A minibinder against an anti-anti-sigma factor from Actinopolymorpha

The target is an anti-anti-sigma regulatory factor from the bacterium Actinopolymorpha, or possibly one domain of that protein. Its site is mostly helical, running from near residue 28 to residue 43, with a neighboring strand near the N-terminus at its edge.The target sequence is: MGDVEVVDHGDREILVHLRGRIDEALRPRLDAAVEQIAMLDDIDGRDRVVVDVREVTTLEYAGLCFLSALVRQGQLRGHDVALAMVSEQARRALEAAHWPHGPILSGSM

The starting binder, a helical protein of 79 residues, is: SPNTEEERKLGRAKQLVFIDVLKRLYEKLKDEISEEEWKELKKKIYDGIFGASSVEELIEAVKELGVDIPEEKVEKKAN

The two are predicted to dock like this:
């Protein structure tokens, strides 16, 4: 099953781990993660949200909606959203879908 | 970093409880609450839920917020 974890170490970046199959079953936790990030940003403004996709096996429509929601939230709040640890398969899928989101970080962590 | 299975279970429960509580309270209050009041209430909800150190504390936090989520459903979300 899929998983989403929001990690805050108290610095200027928030780390989000996505794992497994990111589908509609995960939607409630994806929604919660968007709200978690908003609350953390309200407490102390953040520069970037980094979404680590190292352990993603399948990224379905719900996952794309989540990433889009994070990007829009960042635009409204003034922070960046970046993908990290993108597998070769995930990169090819994003390119095939003409993914218009923020930077893909290599080895950033 | 929450990497134990127990920490991940608690984190999962917090996320599910958080969004469930937000939906329930917003539906109850949407015609009575200003945007500013809702923002302050969301912060209280967040602090109560994400400040919990155990499923038992999480259950207690939900009760203090005045939301009727059965204890068994909170525990099930942790699994």
């Amino acid at each position: 099953m899929g998983d989403v974890e929001v990690v805050d170490h108290g610095d200027r970046e928030i780390l989000v781990h996505l794992r497994g199959r990111i589908d509609e079953a995960l939607r409630p936790r994806l929604d919660a993660a968007v709200e978690q990030i908003a609350m953390l940003d309200d407490i102390d403004g953040r520069d970037r949200v980094v979404v680590d996709v190292r352990e993603v096996t399948t990224l379905e429509y719900a996952g794309l909606c989540f990433l889009s929601a994070l990007v829009r939230q960042g635009q409204l709040r003034g922070h960046d959203v970046a993908l990290a640890m993108v597998s070769e398969q995930a990169r090819r899928a994003l390119e095939a879908a003409h993914w218009p989101h923020g930077p893909i970080l290599s080895g950033s962590m | 970093s929450p990497n134990t299975e127990e920490e991940r279970k608690l984190g999962r429960a917090k996320q599910l409880v958080f969004i469930d509580v937000l939906k329930r309270l917003y539906e109850k209050l949407k015609d009575e609450i200003s945007e500013e009041e809702w923002k302050e209430l969301k912060k209280k909800i967040y602090d109560g839920i994400f400040g919990a150190s155990s499923v038992e504390e999480l259950i207690e936090a939900v009760k203090e917020l005045g939301v009727d989520i059965p204890e068994e459903k909170v525990e099930k979300k942790a699994n």

All structures and binding effects described here are computational predictions, with no experimental measurement behind them. Each mutant is compared with the parent sequence, meaning the best design up to that point.

At the start, the binder's first helix lies across target P28, R29, D31, A32 and E35, and binder Q15 makes hydrogen bonds to target R29, Q36 and the backbone of V4. The second helix meets target Q36 and M39, and its K42 forms a salt bridge with target E35.

With I to P at position 19 and I to V at position 59, the binder is predicted to perform far worse than the parent sequence. Binder I19 rests against target P28, D31 and A32, while I59 has no lasting contact, and the mutant cannot be placed reliably on the target. Proline lacks the backbone NH that a helix needs, so it is the likelier cause, though the mutations are not separated.

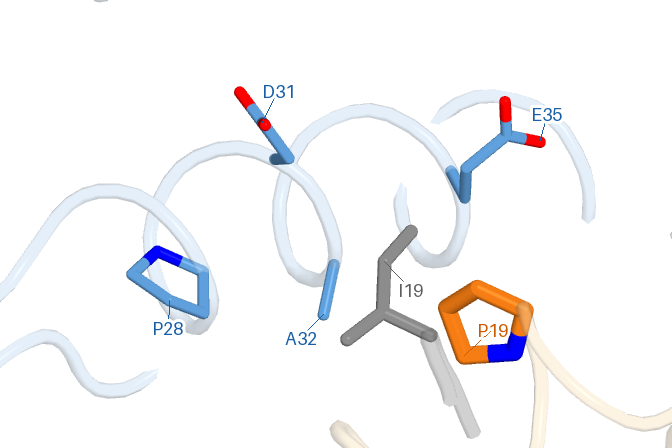
I to P at position 19 beside target P28, D31, A32 and E35, with the old side chain gray, the new one orange and target residues blue. These views use one predicted model apiece and draw its polar contacts as dashes; the description keeps to bonds found in a majority of the models.

The next mutant combines L to V at position 16, I to P at 19 and K to R at 42, and predicted binding falls sharply. In the parent, binder L16 leans on target R29 and K42 pairs with target E35; the mutant has no dependable binding mode. The recurring proline is again suspect, although valine is also shorter than leucine and less suited to a helix.

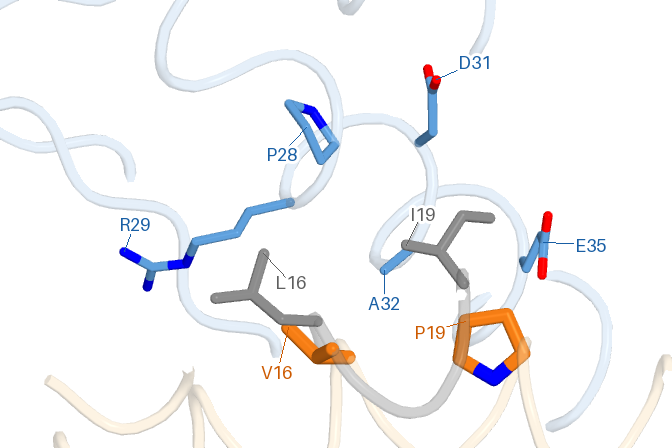
I to P at position 19 and L to V at 16, with target P28, R29, D31, A32 and E35.

Here S to T at position 1, K to R at 43 and Y to F at 46 are examined, and modelled binding is enhanced. Binder Y46 lies against target Q36 and M39, and F46 extends that contact to L40 and I43. Removing the hydroxyl plausibly suits this hydrophobic patch. Binder T1 newly grazes target H9, and R43, like the lysine before it, only brushes M39. Binder N3 also gains a hydrogen bond, and R8 a salt bridge, to target E5. No single mutation can claim the gain, and all three enter the parent sequence.

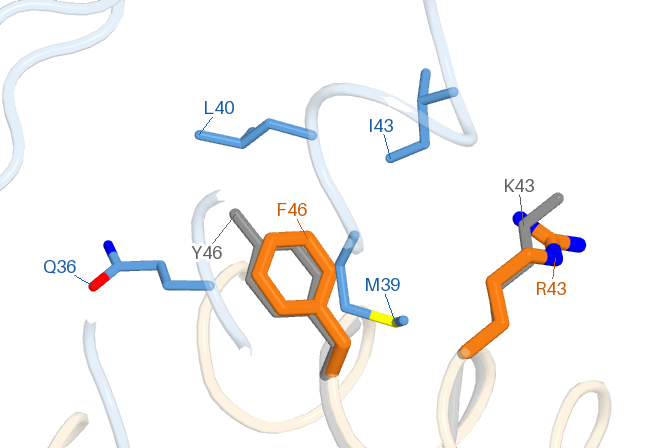
Y to F at position 46 and K to R at 43, with target Q36, M39, L40 and I43.

D to E at position 20 gives a binder predicted to be about as tight as the parent. Neither side chain keeps contact with the target, and the extra methylene leaves the charge unchanged. The mutation is not retained.

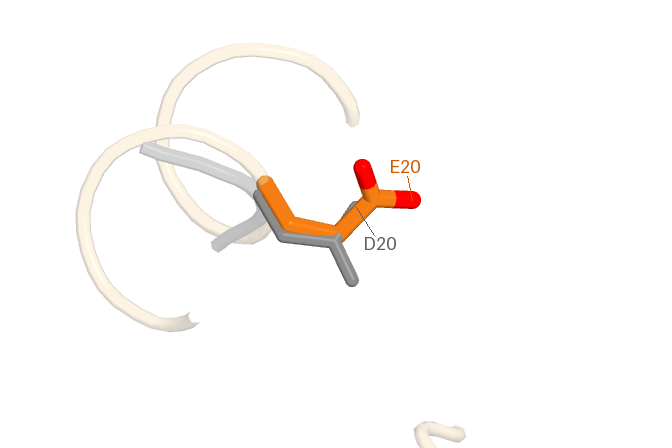
D to E at position 20, with no target residue near enough to draw.

According to the model, D to E at position 20, R to E at 24 and D to N at 47 together likely weaken binding greatly. None of these binder positions holds a steady contact in the parent, yet the mutant has no well-defined placement. The contacts do not explain the loss.

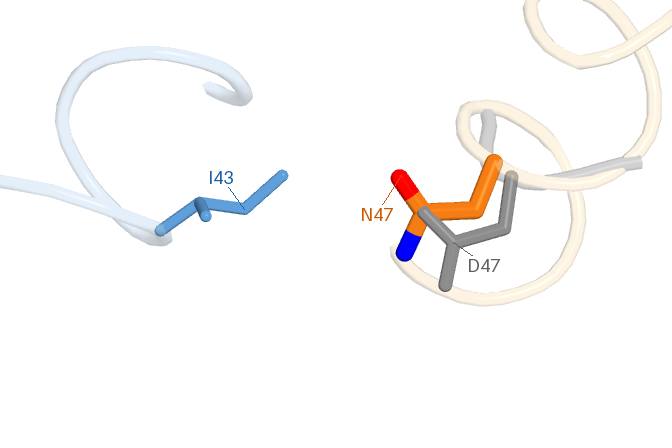
D to N at position 47 near target I43, with the mutant laid onto the parent's pose.

For the mutant with I to R at position 19, R to S at 43 and F to L at 46, computed binding strength shrinks drastically, and no reliable complex emerges. Arginine brings a long, charged side chain to where binder I19 fits against target P28, D31 and A32. Leucine removes the ring that spans target Q36 to I43, and serine is probably too short to reach M39. Any of these could contribute.

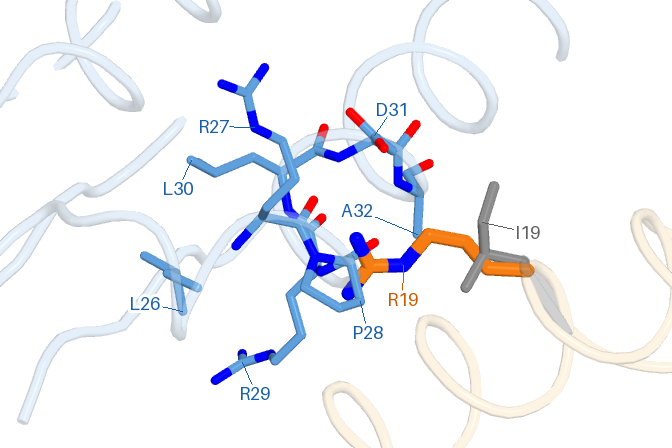
I to R at position 19 beside target residues L26 through A32, with the mutant laid onto the parent's pose.

With L to S at position 22, the binder falls far short of the parent in predicted binding. Binder L22 sits against target E35, whereas serine makes no steady contact, and binder I19 also loses touch with target D31. A new salt bridge from binder R43 to target D42 does not compensate. Glutamate has a nonpolar stem beneath its charged tip, and leucine probably serves to cover it.

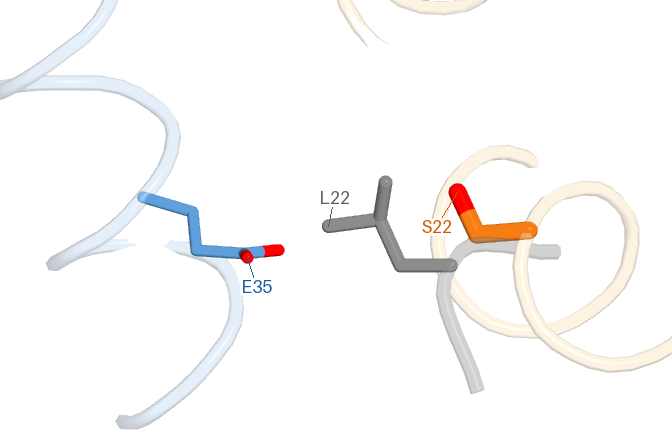
L to S at position 22, with target E35.

F to I at position 50 sends predicted binding steeply downward. The binder's ring lies against target Q36, and with isoleucine the model finds no convincing arrangement. Both residues are hydrophobic, so the loss suggests that the reach and flat face of phenylalanine matter here.

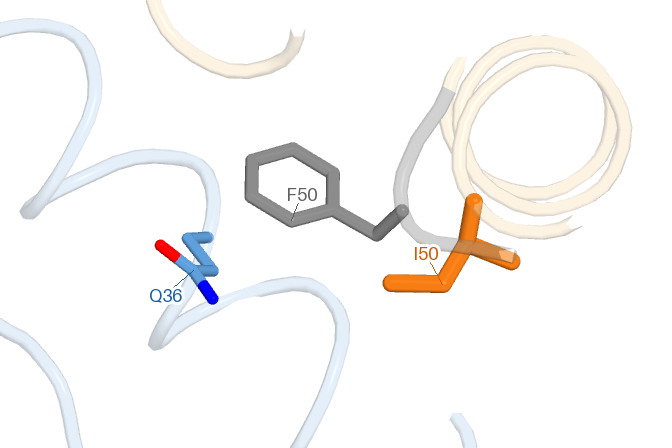
F to I at position 50, with target Q36.

When L to Y at position 22 is paired with F to I at 46, modelled binding is severely diminished. The parent's contacts from L22 to target E35 and from F46 to the patch around target M39 give way to an uncertain placement. Tyrosine may be too bulky and isoleucine too short, but their effects cannot be told apart.

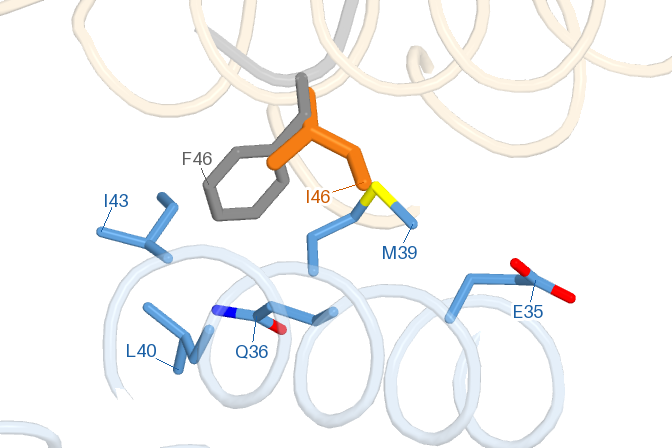
F to I at position 46 with target E35, Q36, M39, L40 and I43, the mutant laid onto the parent's pose.

I to L at position 19 yields a binder expected to hold the target about as tightly as the parent does. Leucine covers the same target residues, P28, D31 and A32, which suggests that size and nonpolar character count for more than exact branching. Elsewhere, binder R43 settles against target M39, while binder R8 loses its salt bridge to E5. The parent keeps isoleucine.

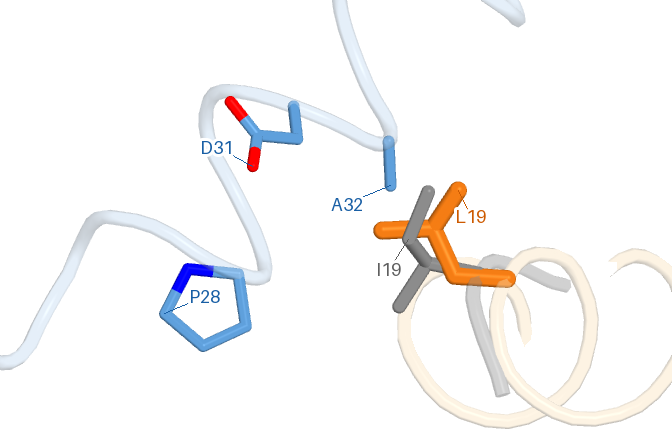
I to L at position 19, with target P28, D31 and A32.

The model indicates that D to E at position 20 with K to Y at 77 likely enhances binding. Neither binder position has a steady target contact before or after, so the interface offers no explanation. Since E20 alone makes little difference, the gain may come from Y77 or from the pairing. Both mutations are carried forward.

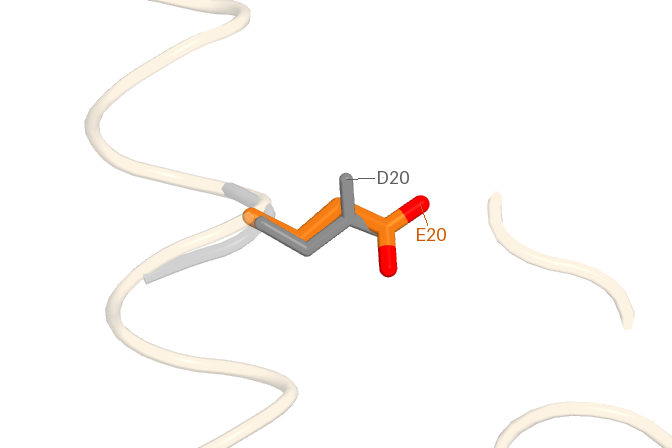
D to E at position 20, with no target residue within drawing range.

For the mutant with R to E at position 24, predicted binding strength grows. Neither residue stays in contact with the target, so any benefit is presumably indirect, perhaps through the binder's charge balance or helix stability. The result casts suspicion on D to N at 47 in the earlier mutant that also carried E20 and E24, although that one lacked Y77. E24 joins the parent sequence.

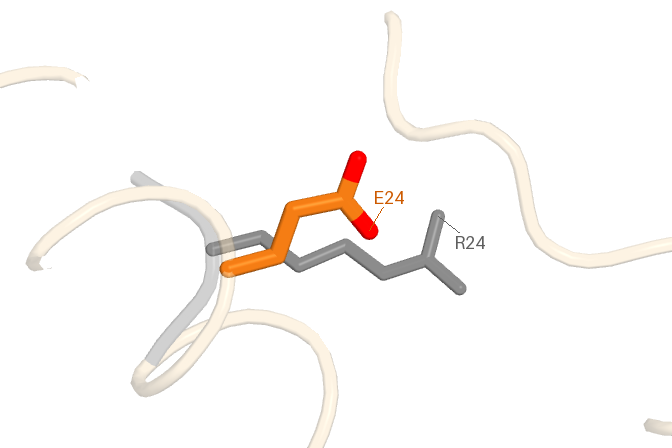
R to E at position 24, with no target residue close enough to show.

With F to V at position 18, the binder is predicted to do much worse than the parent. Binder F18 lies over target A32 and E35, and the valine mutant cannot be positioned with confidence. A small, branched side chain probably leaves this stretch of the target helix uncovered.

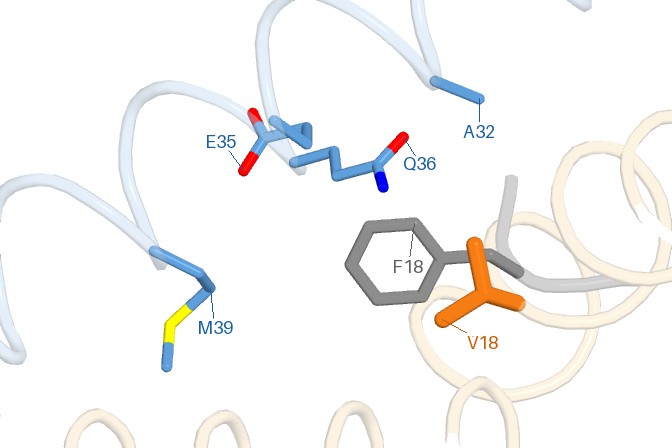
F to V at position 18, with target A32, E35, Q36 and M39.

F to I at position 50, now made in the updated parent, lowers predicted binding sharply. This time a complex is modelled, and it shows I50 without the steady contact that phenylalanine makes with target Q36. Binder F18 picks up a contact with Q36, but that evidently does not replace the missing ring.

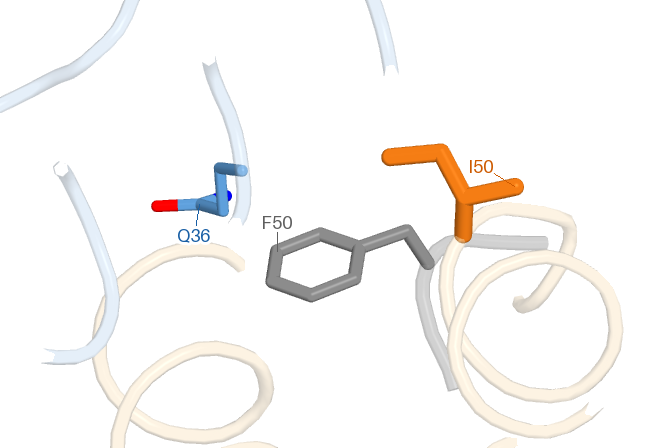
F to I at position 50 in the updated parent, with target Q36.

Taken together, P to Y at position 2, I to E at 19 and R to W at 43 greatly diminish modelled binding. The binder adopts a different pose, in which E19 sits near the like-charged target D42, away from P28, D31 and A32. Binder R43 rests on target I43 in the current parent, and W43 meets both L40 and I43, while position 2 remains out of contact. An acid facing target D31 may disfavor the original pose, but the tryptophan could also drive the shift.

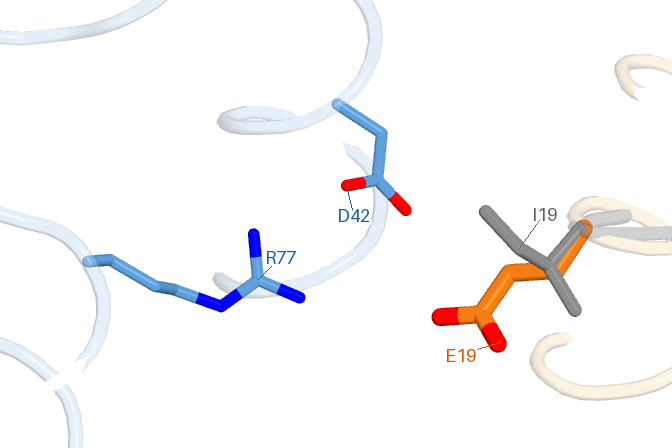
I to E at position 19 with target D42 and R77, the parent binder laid onto the new pose.

L to M at position 16 with R to Q at 43 produces a far looser binder in the prediction. Binder M16 keeps leucine's contact with target R29 and adds P28. Binder Q43 merely skims target M39, D42 and I43, where arginine lies firmly against I43. Losing that packing, or a positive charge near target D42, may outweigh the added contact, though the flexible methionine could itself be costly.

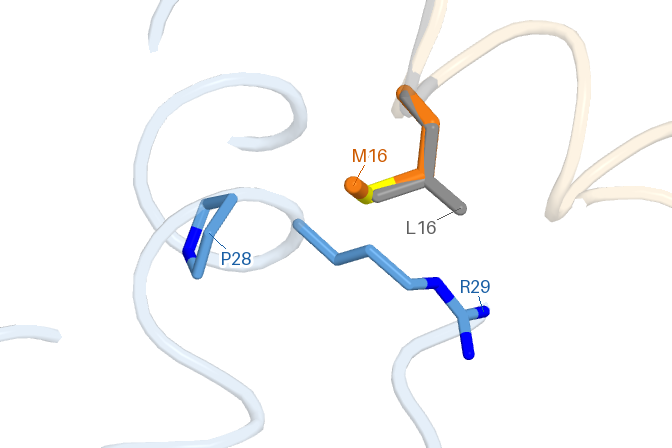
L to M at position 16, with target P28 and R29.

The best design overall is the parent established by R to E at position 24. It carries T1, E20, E24, R43, F46 and Y77, has a confidently modelled interface, and is predicted to bind far better than the starting design.

Its sequence is: TPNTEEERKLGRAKQLVFIEVLKELYEKLKDEISEEEWKELKRKIFDGIFGASSVEELIEAVKELGVDIPEEKVEKYAN

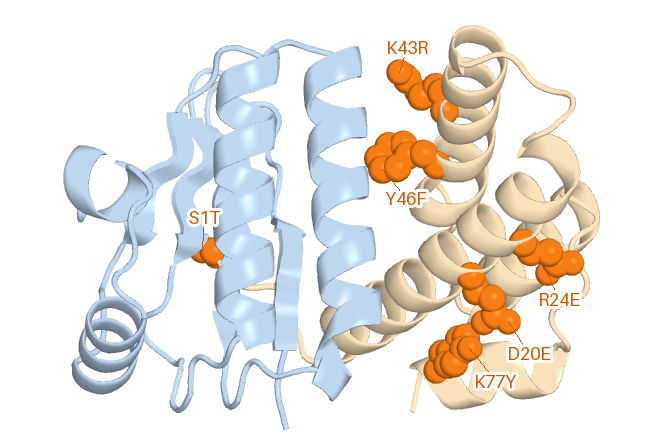
The final complex, with the target pale blue, the binder pale orange and side chains that differ from the start shown as orange spheres.

For this target, the predictions favor a binder that covers the helix from P28 to I43 with sizeable nonpolar side chains. The clearest evidence supports binder F18 over target A32 and E35, L22 against E35, and F50 against Q36. Position 19 accepts isoleucine or leucine over target P28, D31 and A32. F46 on target Q36, M39 and L40, R43 on target I43, and L16 on target R29 are also favored, though they are changed only in combinations. The best design retains hydrogen bonds from binder Q15 to target V4, R29 and Q36 and from N3 to E5, along with the salt bridge from K42 to E35, but their individual worth is untested. Away from the interface, the predictions prefer glutamate at 24 and the pairing of E20 with Y77.

The predictions argue against trading the interface rings for smaller aliphatic residues and against serine at 22. Less directly, they disfavor proline or a charged residue at 19. A newly gained contact does not by itself signal better predicted binding, especially when existing packing is lost along the way.